A protein surface that mixes oily side chains with acids and bases poses an awkward chemical problem: covering it displaces water, which is welcome around hydrocarbon but costly around charge. The site considered here, on an acyl-CoA thioester hydrolase from Succinivibrio, presented such a mixture to a 92-residue helical minibinder.

The target sequence: MYRKPEFIISHESIIPISFHDTDAMRIVWHGNYIKFFELAREDMFNAFDFGYDMMKKHIFAMPIIECACKYRKPLKVTDKCARVVSMMTQCEGKIEIHYEVYALNSDELCAYGHTAQVMIDARTSELLFATPKPLLEAIEAFRVKKENE

The starting binder: SSDMLDELADFLAVLAKKLRAKGVEDEELRRIGRMAQRIFEEEAGGRDGISDGEFERAARRVVRQLKREGVADESITVEDIERQIARMREFR

This is the structural model for those sequences.
């Protein structure tokens, strides 16, 4: 049984479902849920002002080392959008994000899963087990901002 | 046996948070991460997995070394780090 994790920060993303995301039965192909996770994660990082340009500026990369998705209820093209809730559960040492996928106007869980990323120094390829301070500061600033809203 | 990279990352996440709270900067934390990785690899015998016993020995070696270097004080213990890892995993 799925249980929502405790998290440091969360973000909600609305992702259009295209005809190209579906199979011949008009059901979202299971692999495209990983794409929805990626788009939601990118949206979340942009929301706390730590997108791709900030990673380039600070000279590190965050490759995925694990992902998983469990499917409960299919999304269809007629649902129009996936509503994805991203929940960052760990940000020191690695980045762990859990995802809940809903149809746009529903609270019924369609899928859930997680990704894990490590950080590497882009110049040396060294694994960075201490999360770079600029990333930690951006995450904390976002958490505090949301608490004050 | 658990994946060594995942176990090392969790150990270092807790350790780094404690050391940052004491003023340790990113450059020193990177050095500490390299040292910890070497110790964990030695205890795991170069395998991708690490047993609970190997983890315990590796963690104690890292903390002991940091205390010898003056980077960690008596407030940093393997028992507390393990407790915090377990709590962190319960909320995932």
């Amino acid at each position: 049984m799925y249980r929502k994790p405790e998290f440091i920060i969360s973000h909600e993303s609305i992702i259009p479902i295209s005809f190209h995301d579906t199979d011949a039965m008009r059901i979202v192909w299971h692999g495209n849920y990983i794409k929805f996770f990626e788009l939601a994660r990118e949206d979340m990082f942009n929301a706390f002002d730590f997108g791709y340009d900030m990673m380039k500026k600070h000279i590190f990369a965050m490759p995925i080392i694990e992902c998983a998705c469990k499917y409960r209820k299919p999304l269809k093209v007629t649902d129009k959008c996936a509503r994805v809730v991203s929940m960052m559960t760990q940000c020191e040492g690695k980045i762990e994000i859990h995802y809940e996928v809903y149809a746009l106007n529903s609270d019924e869980l369609c899928a859930y899963g997680h990704t894990a990323q490590v950080m590497i120094d882009a110049r040396t390829s060294e694994l960075l087990f201490a999360t770079p301070k600029p990333l930690l500061e951006a995450i904390e600033a976002f958490r505090v901002k949301k608490e004050n809203e | 046996s658990s994946d060594m990279l995942d176990e090392l990352a969790d150990f270092l996440a807790v350790l780094a948070k404690k050391l940052r709270a004491k003023g340790v900067e990113d450059e020193e934390l990177r050095r500490i991460g390299r040292m910890a990785q070497r110790i964990f690899e030695e205890e795991a015998g170069g395998r991708d997995g690490i047993s609970d016993g190997e983890f315990e020995r590796a963690a104690r070696r890292v903390v002991r070394q940091l205390k010898r270097e003056g980077v960690a004080d008596e407030s940093i213990t393997v028992e507390d780090i393990e407790r915090q890892i377990a709590r962190m995993r319960e909320f995932r």

All structures and binding effects described here were inferred by computation, and none was measured. Each variant carried one or more swaps and was compared with the incumbent, the best design up to that point, from which it was made.

## Variant 1: L5->H and M88->Q

In the binder's first helix, L5 rested against target L127 and F129, while M88 in the fourth helix met target Q90. Under L5->H and M88->Q together, predicted affinity hardly moved, and the starting design stayed. H5 kept both neighbours, Q88 only grazed Q90, and binder D6 lost a salt bridge to target K94 along with a like-charge encounter with target E66. Neither position seemed to demand a strictly oily side chain.

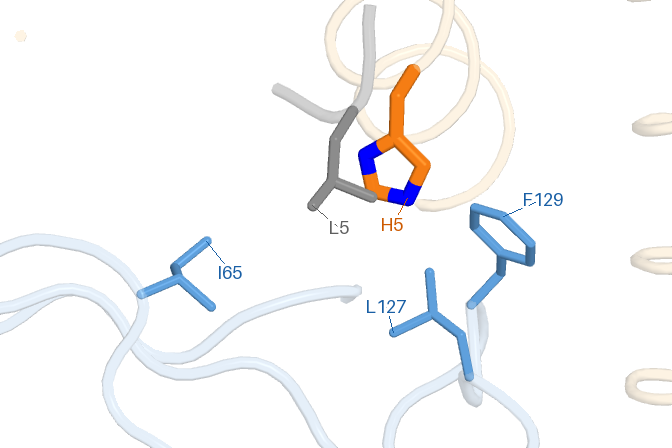
L5->H beside target I65, L127 and F129, with the old side chain gray, the new one orange and target residues blue. Each close-up shows one of several predicted models, with close polar atoms joined by dashes; only those that persist from model to model count as bonds in the text.

## Variant 2: F91->Y

Near the binder's tail, F91 just brushed target P5 and E6. With F91->Y, the binder was expected to bind much as before, so the swap was dropped. Tyrosine settled more fully against P5, apparently too small a change to matter.

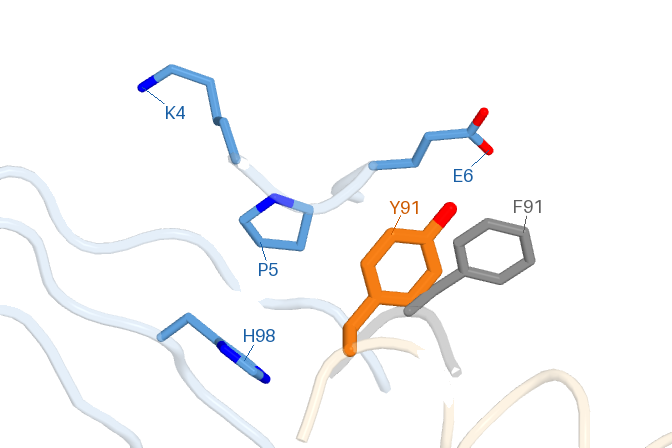
F91->Y near target K4, P5, E6 and H98, with the old binder laid onto the new pose.

## Variant 3: E25->G

The binder's loop residue E25 formed a salt bridge with target K133. According to the model, E25->G likely had little effect on binding, and the incumbent held. Glycine made no lasting contact; elsewhere, binder F91 reached target R3 and binder A9 left target F129. The bridge looked dispensable, as ion pairs exposed to water often are.

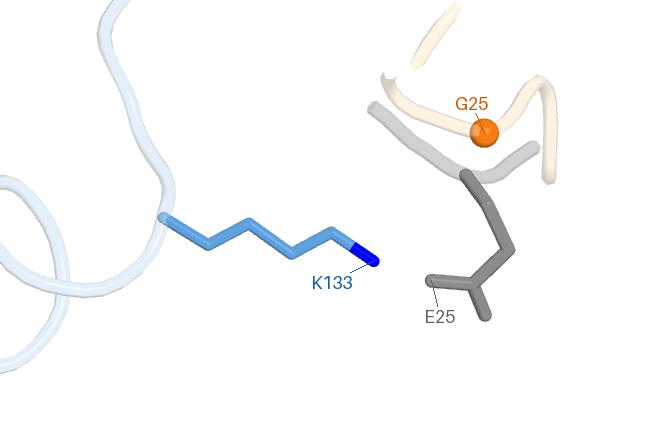
E25->G shown with target K133.

## Variant 4: R20->Q

R20, in the binder's first helix, paired with target E92, hydrogen-bonded to the backbone of T131 and lay against L136. The predicted outcome of R20->Q for target engagement was a loss, and arginine stayed. The variant could not be placed reliably on the target, leaving no new contacts to read. Glutamine, shorter and uncharged, probably could not cover all of arginine's jobs.

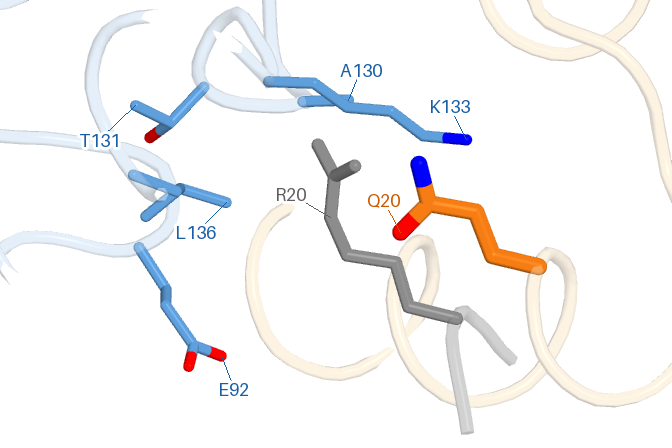
R20->Q among target E92, T131, K133 and L136.

## Variant 5: I50->M

I50 sat in a binder loop with no persistent target contact. Under I50->M, computed affinity stayed about level, and the swap was set aside. Methionine found no partner either, as might be expected away from the interface. Binder D6 no longer sat close to the like charge of target E66, without evident benefit.

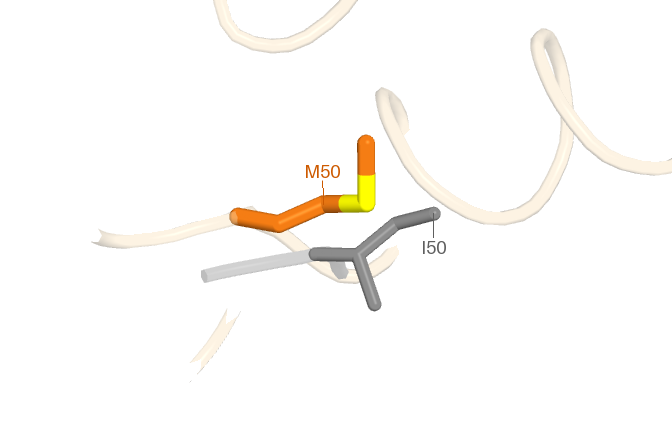
I50->M, with no target residue near enough to be drawn.

## Variant 6: L12->D

L12, in the binder's first helix, leaned on the ring of target F129. With L12->D, the model suggested, the binder might well bind less avidly, so leucine remained. No trustworthy bound arrangement emerged. A likely reason was that aspartate removed an oily contact and offered instead a charge, which is costly to strip of water beside an aromatic ring.

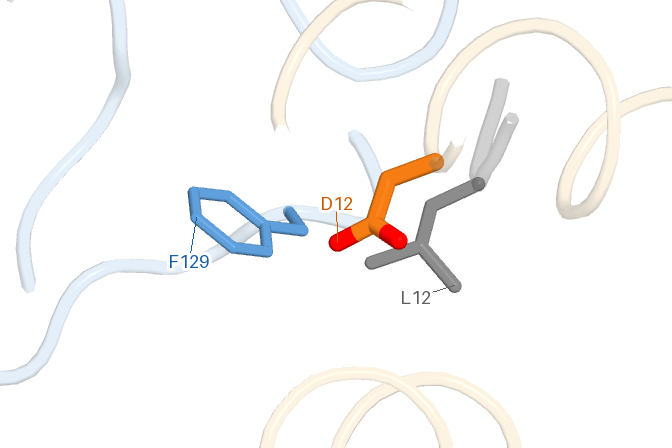
L12->D next to target F129.

## Variant 7: R92->T

The binder's last residue, R92, lay against target E96 in a salt bridge, but also sat near the positive target K94. By the model's account, R92->T likely left binding about the same, and it was not kept. Threonine only skimmed target E96 and H98, and binder D6 lost its bridge to K94. Giving up attraction and repulsion together may have roughly cancelled out.

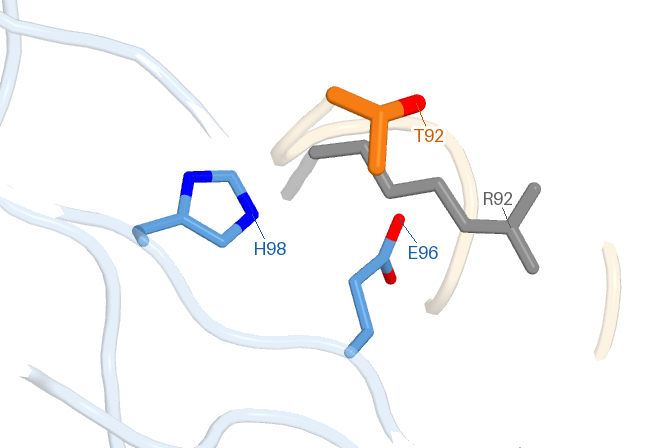
R92->T near target E96 and H98, with the old binder laid onto the new pose.

## Variant 8: F91->W

The incumbent's F91 still made only glancing contact with target P5 and E6. The computed outcome of F91->W was essentially no change in engagement, leaving the incumbent in place. The larger ring spread across target R3, P5 and E6. Extra contact with this largely charged loop apparently earned little.

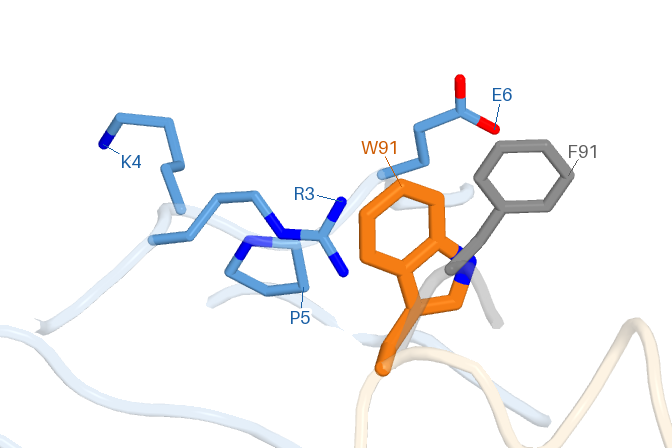
F91->W alongside target R3, K4, P5 and E6.

## Variant 9: D10->R and E25->A

The binder's acids D10 and E25 formed salt bridges with target K94 and K133, respectively. Under D10->R and E25->A, predicted affinity moved downward, and both swaps were discarded. The model found no convincing placement for this binder. Since glycine had been tolerated at position 25, suspicion fell on putting a positive arginine near K94, although D10->R was never tested alone.

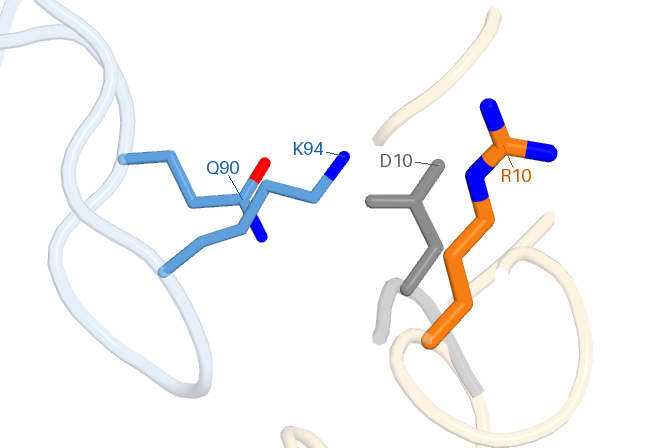
D10->R with target Q90 and K94.

## Variant 10: A9->L

A9, in the binder's first helix, offered just a methyl group to target F129. With A9->L, the binder was predicted to bind more avidly, and this variant became the incumbent.

Leucine reached target K94 and V118 as well as F129, and binder D26 gained contact with target P132. Binder D6 and D10 both lost their bridges to K94, while D6 also escaped target E66. The larger hydrophobic side chain probably filled space that alanine had left empty. Even lysine can line such a space, because its charge sits at the end of a hydrocarbon stalk.

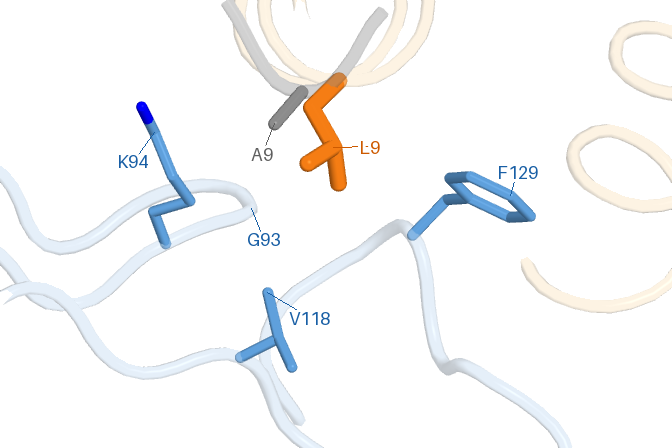
A9->L among target G93, K94, V118 and F129.

## Variant 11: R34->P and F91->Y

R34, in the binder's second helix, lay against target E126 in a salt bridge, and binder F91 now rested on target E6. From what the model said, R34->P with F91->Y likely diminished binding, so neither was carried forward.

Proline touched E126 without the charge pairing, and tyrosine scarcely met E6. Target F129 exchanged binder L8, L9 and Q37 for L15, A16 and L19, suggesting that the interface had slipped. Proline, which lacks the backbone hydrogen a helix relies on, was a plausible cause, though this pair did not isolate it.

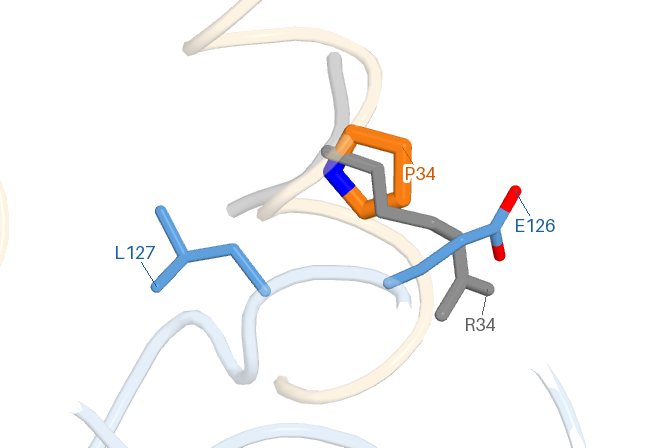
R34->P near target E126 and L127, with the old binder laid onto the new pose.

## Variant 12: D26->F

Early in the binder's second helix, D26 touched target P132 and K133 and hydrogen-bonded to the K133 backbone. The modelled outcome of D26->F for engagement was an improvement, and F26 joined L9 in the incumbent.

The ring lay along target A130, T131 and P132. Among other shifts, binder D10 regained its bridge to target K94, while binder L9 left target F129. Broad contact with this uncharged stretch of loop was probably worth more than a hydrogen bond that water could also supply.

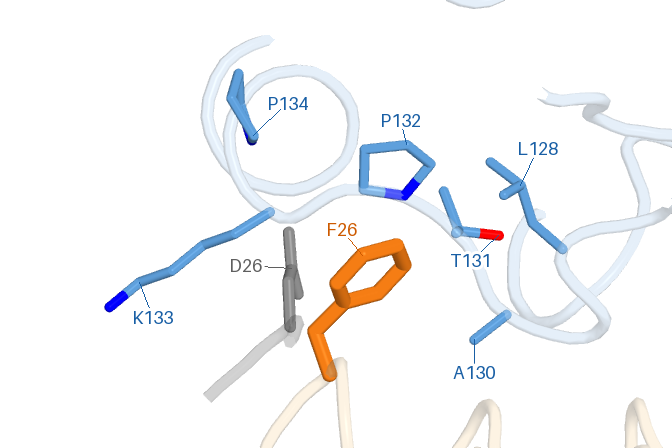
D26->F beside target A130, T131, P132 and K133.

## Variant 13: L12->M and F91->Y

Binder L12 still leaned on target F129, while binder F91 now lay along target R3, K4 and P5, with a backbone hydrogen bond to H98. Under L12->M and F91->Y, predicted affinity moved upward, and both entered the incumbent.

M12 stayed on F129 and Y91 kept R3 and P5. Binder L9, A16 and L29 picked up target F129, E92 and A130, respectively, though a little contact was lost elsewhere. Flexible methionine may have let the helices settle better. Tyrosine alone had been neutral, but in a different background, so the credit belonged to the pair.

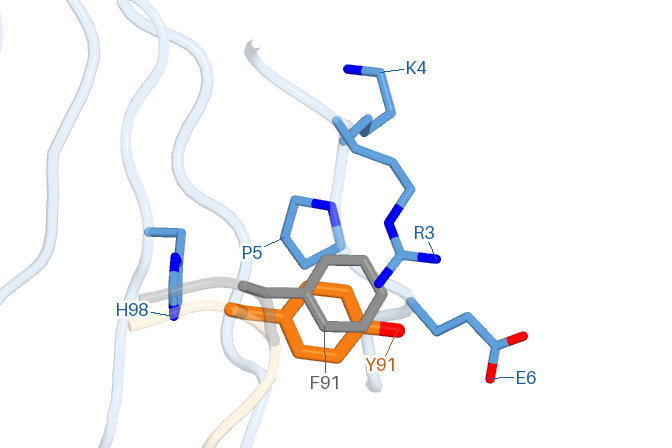
F91->Y with target R3, K4, P5, E6 and H98.

## Variant 14: L9->I

The incumbent's L9 touched target V118 and F129. With L9->I, the calculation suggested, the binder might well hold the target more avidly, and isoleucine was carried forward. I9 contacted target K94, V118 and L127, and binder R92 gained a salt bridge to target E66. Because leucine and isoleucine are isomers, the gain probably came from shape, with a branch nearer the backbone fitting this spot better.

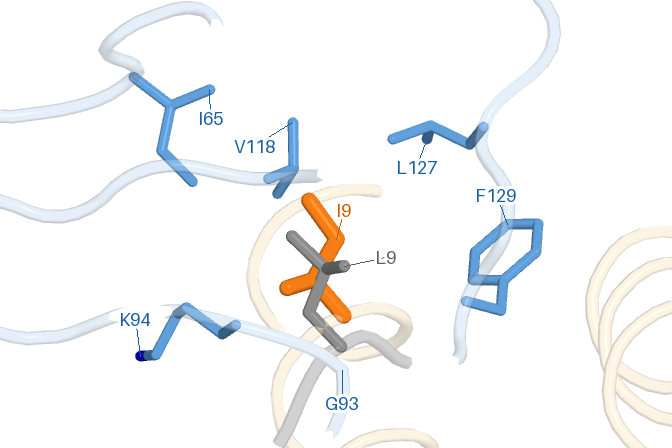
L9->I among target I65, K94, V118, L127 and F129.

## Variant 15: I9->E

Binder I9 was nestled among target K94, V118 and L127. According to the model, I9->E likely diminished binding by a large margin, and isoleucine stayed. Glutamate sat against target V118 and F129 with no salt bridge to K94. Binder M88 also lost target Q90, and the bridge from binder R92 to target E66 disappeared. An unpaired charge among oily neighbours was the likely penalty.

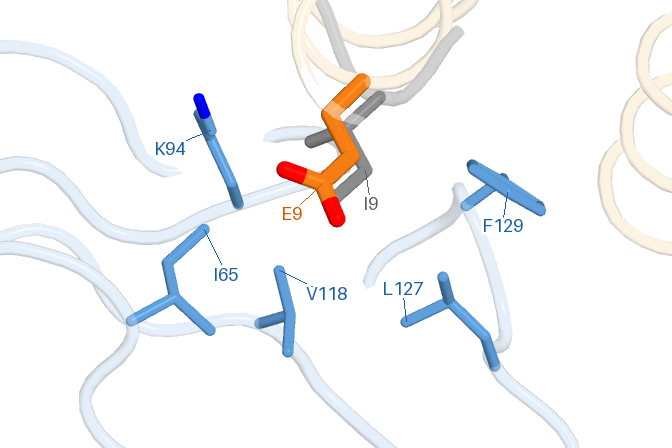
I9->E with target I65, K94, V118, L127 and F129.

## Variant 16: K17->R and R30->V

Binder K17 touched target E92, while binder R30 bridged to target D121 and E126 and rested on L128. The predicted outcome of K17->R with R30->V was no real change, and the incumbent stood. R17 kept E92 and added a hydrogen bond to target Q90. V30 gave up the bridges but retained L128, which binder F26 now reached too. Gains may have offset losses, or neither swap mattered much.

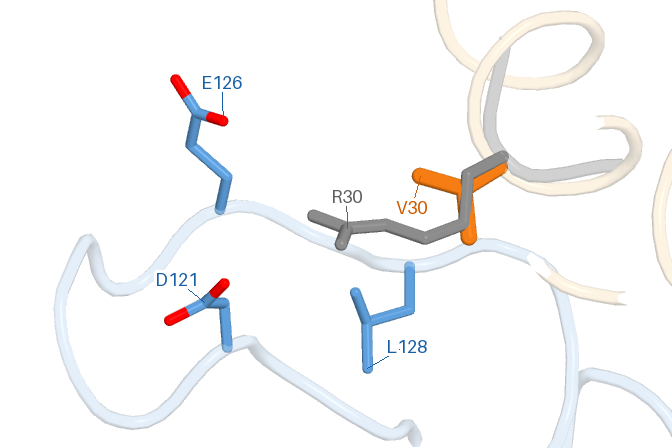
R30->V near target D121, E126 and L128.

## Variant 17: R20->T

Binder R20 still linked target E92, the T131 backbone and L136. Under R20->T, computed affinity moved downward, so arginine was retained. Threonine touched and hydrogen-bonded to E92 but reached neither T131 nor L136, and binder A16 lost its contact with E92. As with glutamine, a shorter neutral side chain seemed unable to replace arginine's reach and charge.

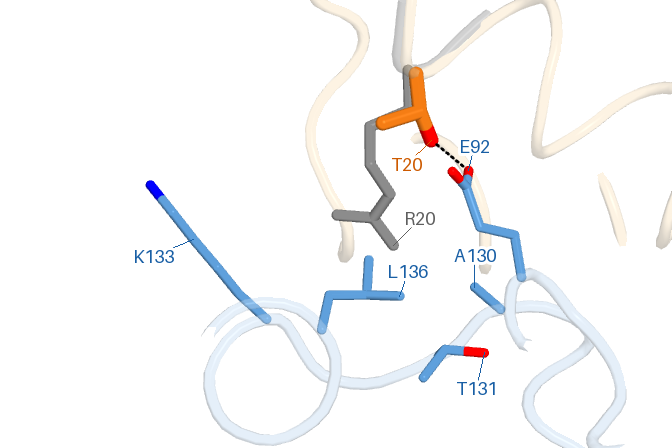
R20->T among target E92, T131, K133 and L136.

## What the predictions favored

The best design overall was variant 14, which carried A9->I, L12->M, D26->F and F91->Y. Its predicted binding was far better than that of the start, and its interface was modelled with confidence.

Its sequence: SSDMLDELIDFMAVLAKKLRAKGVEFEELRRIGRMAQRIFEEEAGGRDGISDGEFERAARRVVRQLKREGVADESITVEDIERQIARMREYR

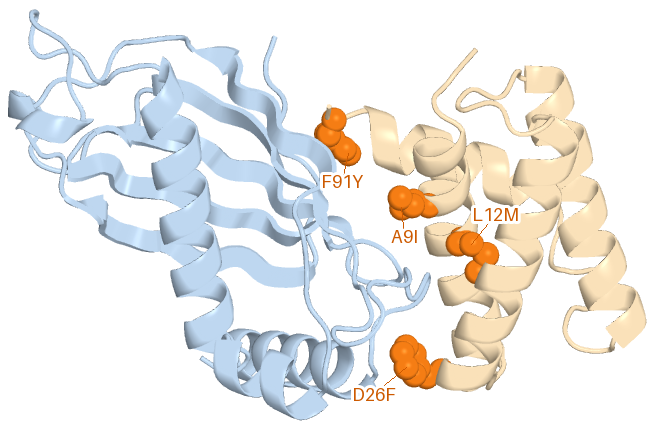
The whole final complex, with the target pale blue, the binder pale orange and side chains that differ from the start as orange spheres.

The predictions favored hydrophobic coverage of target V118 and the loop from L127 to P132. At binder position 9, isoleucine outranked leucine, which outranked alanine. Position 12 suited an oily side chain against target F129, with methionine coming out ahead when paired with Y91. Position 26 preferred an aromatic ring to an acid along target A130 to P132.

Around that patch, the predictions favored arginine at binder position 20, spanning target E92, T131 and L136, and more tentatively an acid at position 10 facing target K94. Binder positions 5, 17, 25, 30, 88 and 92 tolerated at least one replacement, and position 91 accepted different aromatic rings. The changes to avoid were acids at positions 9 and 12, shorter neutral residues at 20 and, on the evidence of paired swaps only, a positive charge at 10 or a proline at 34.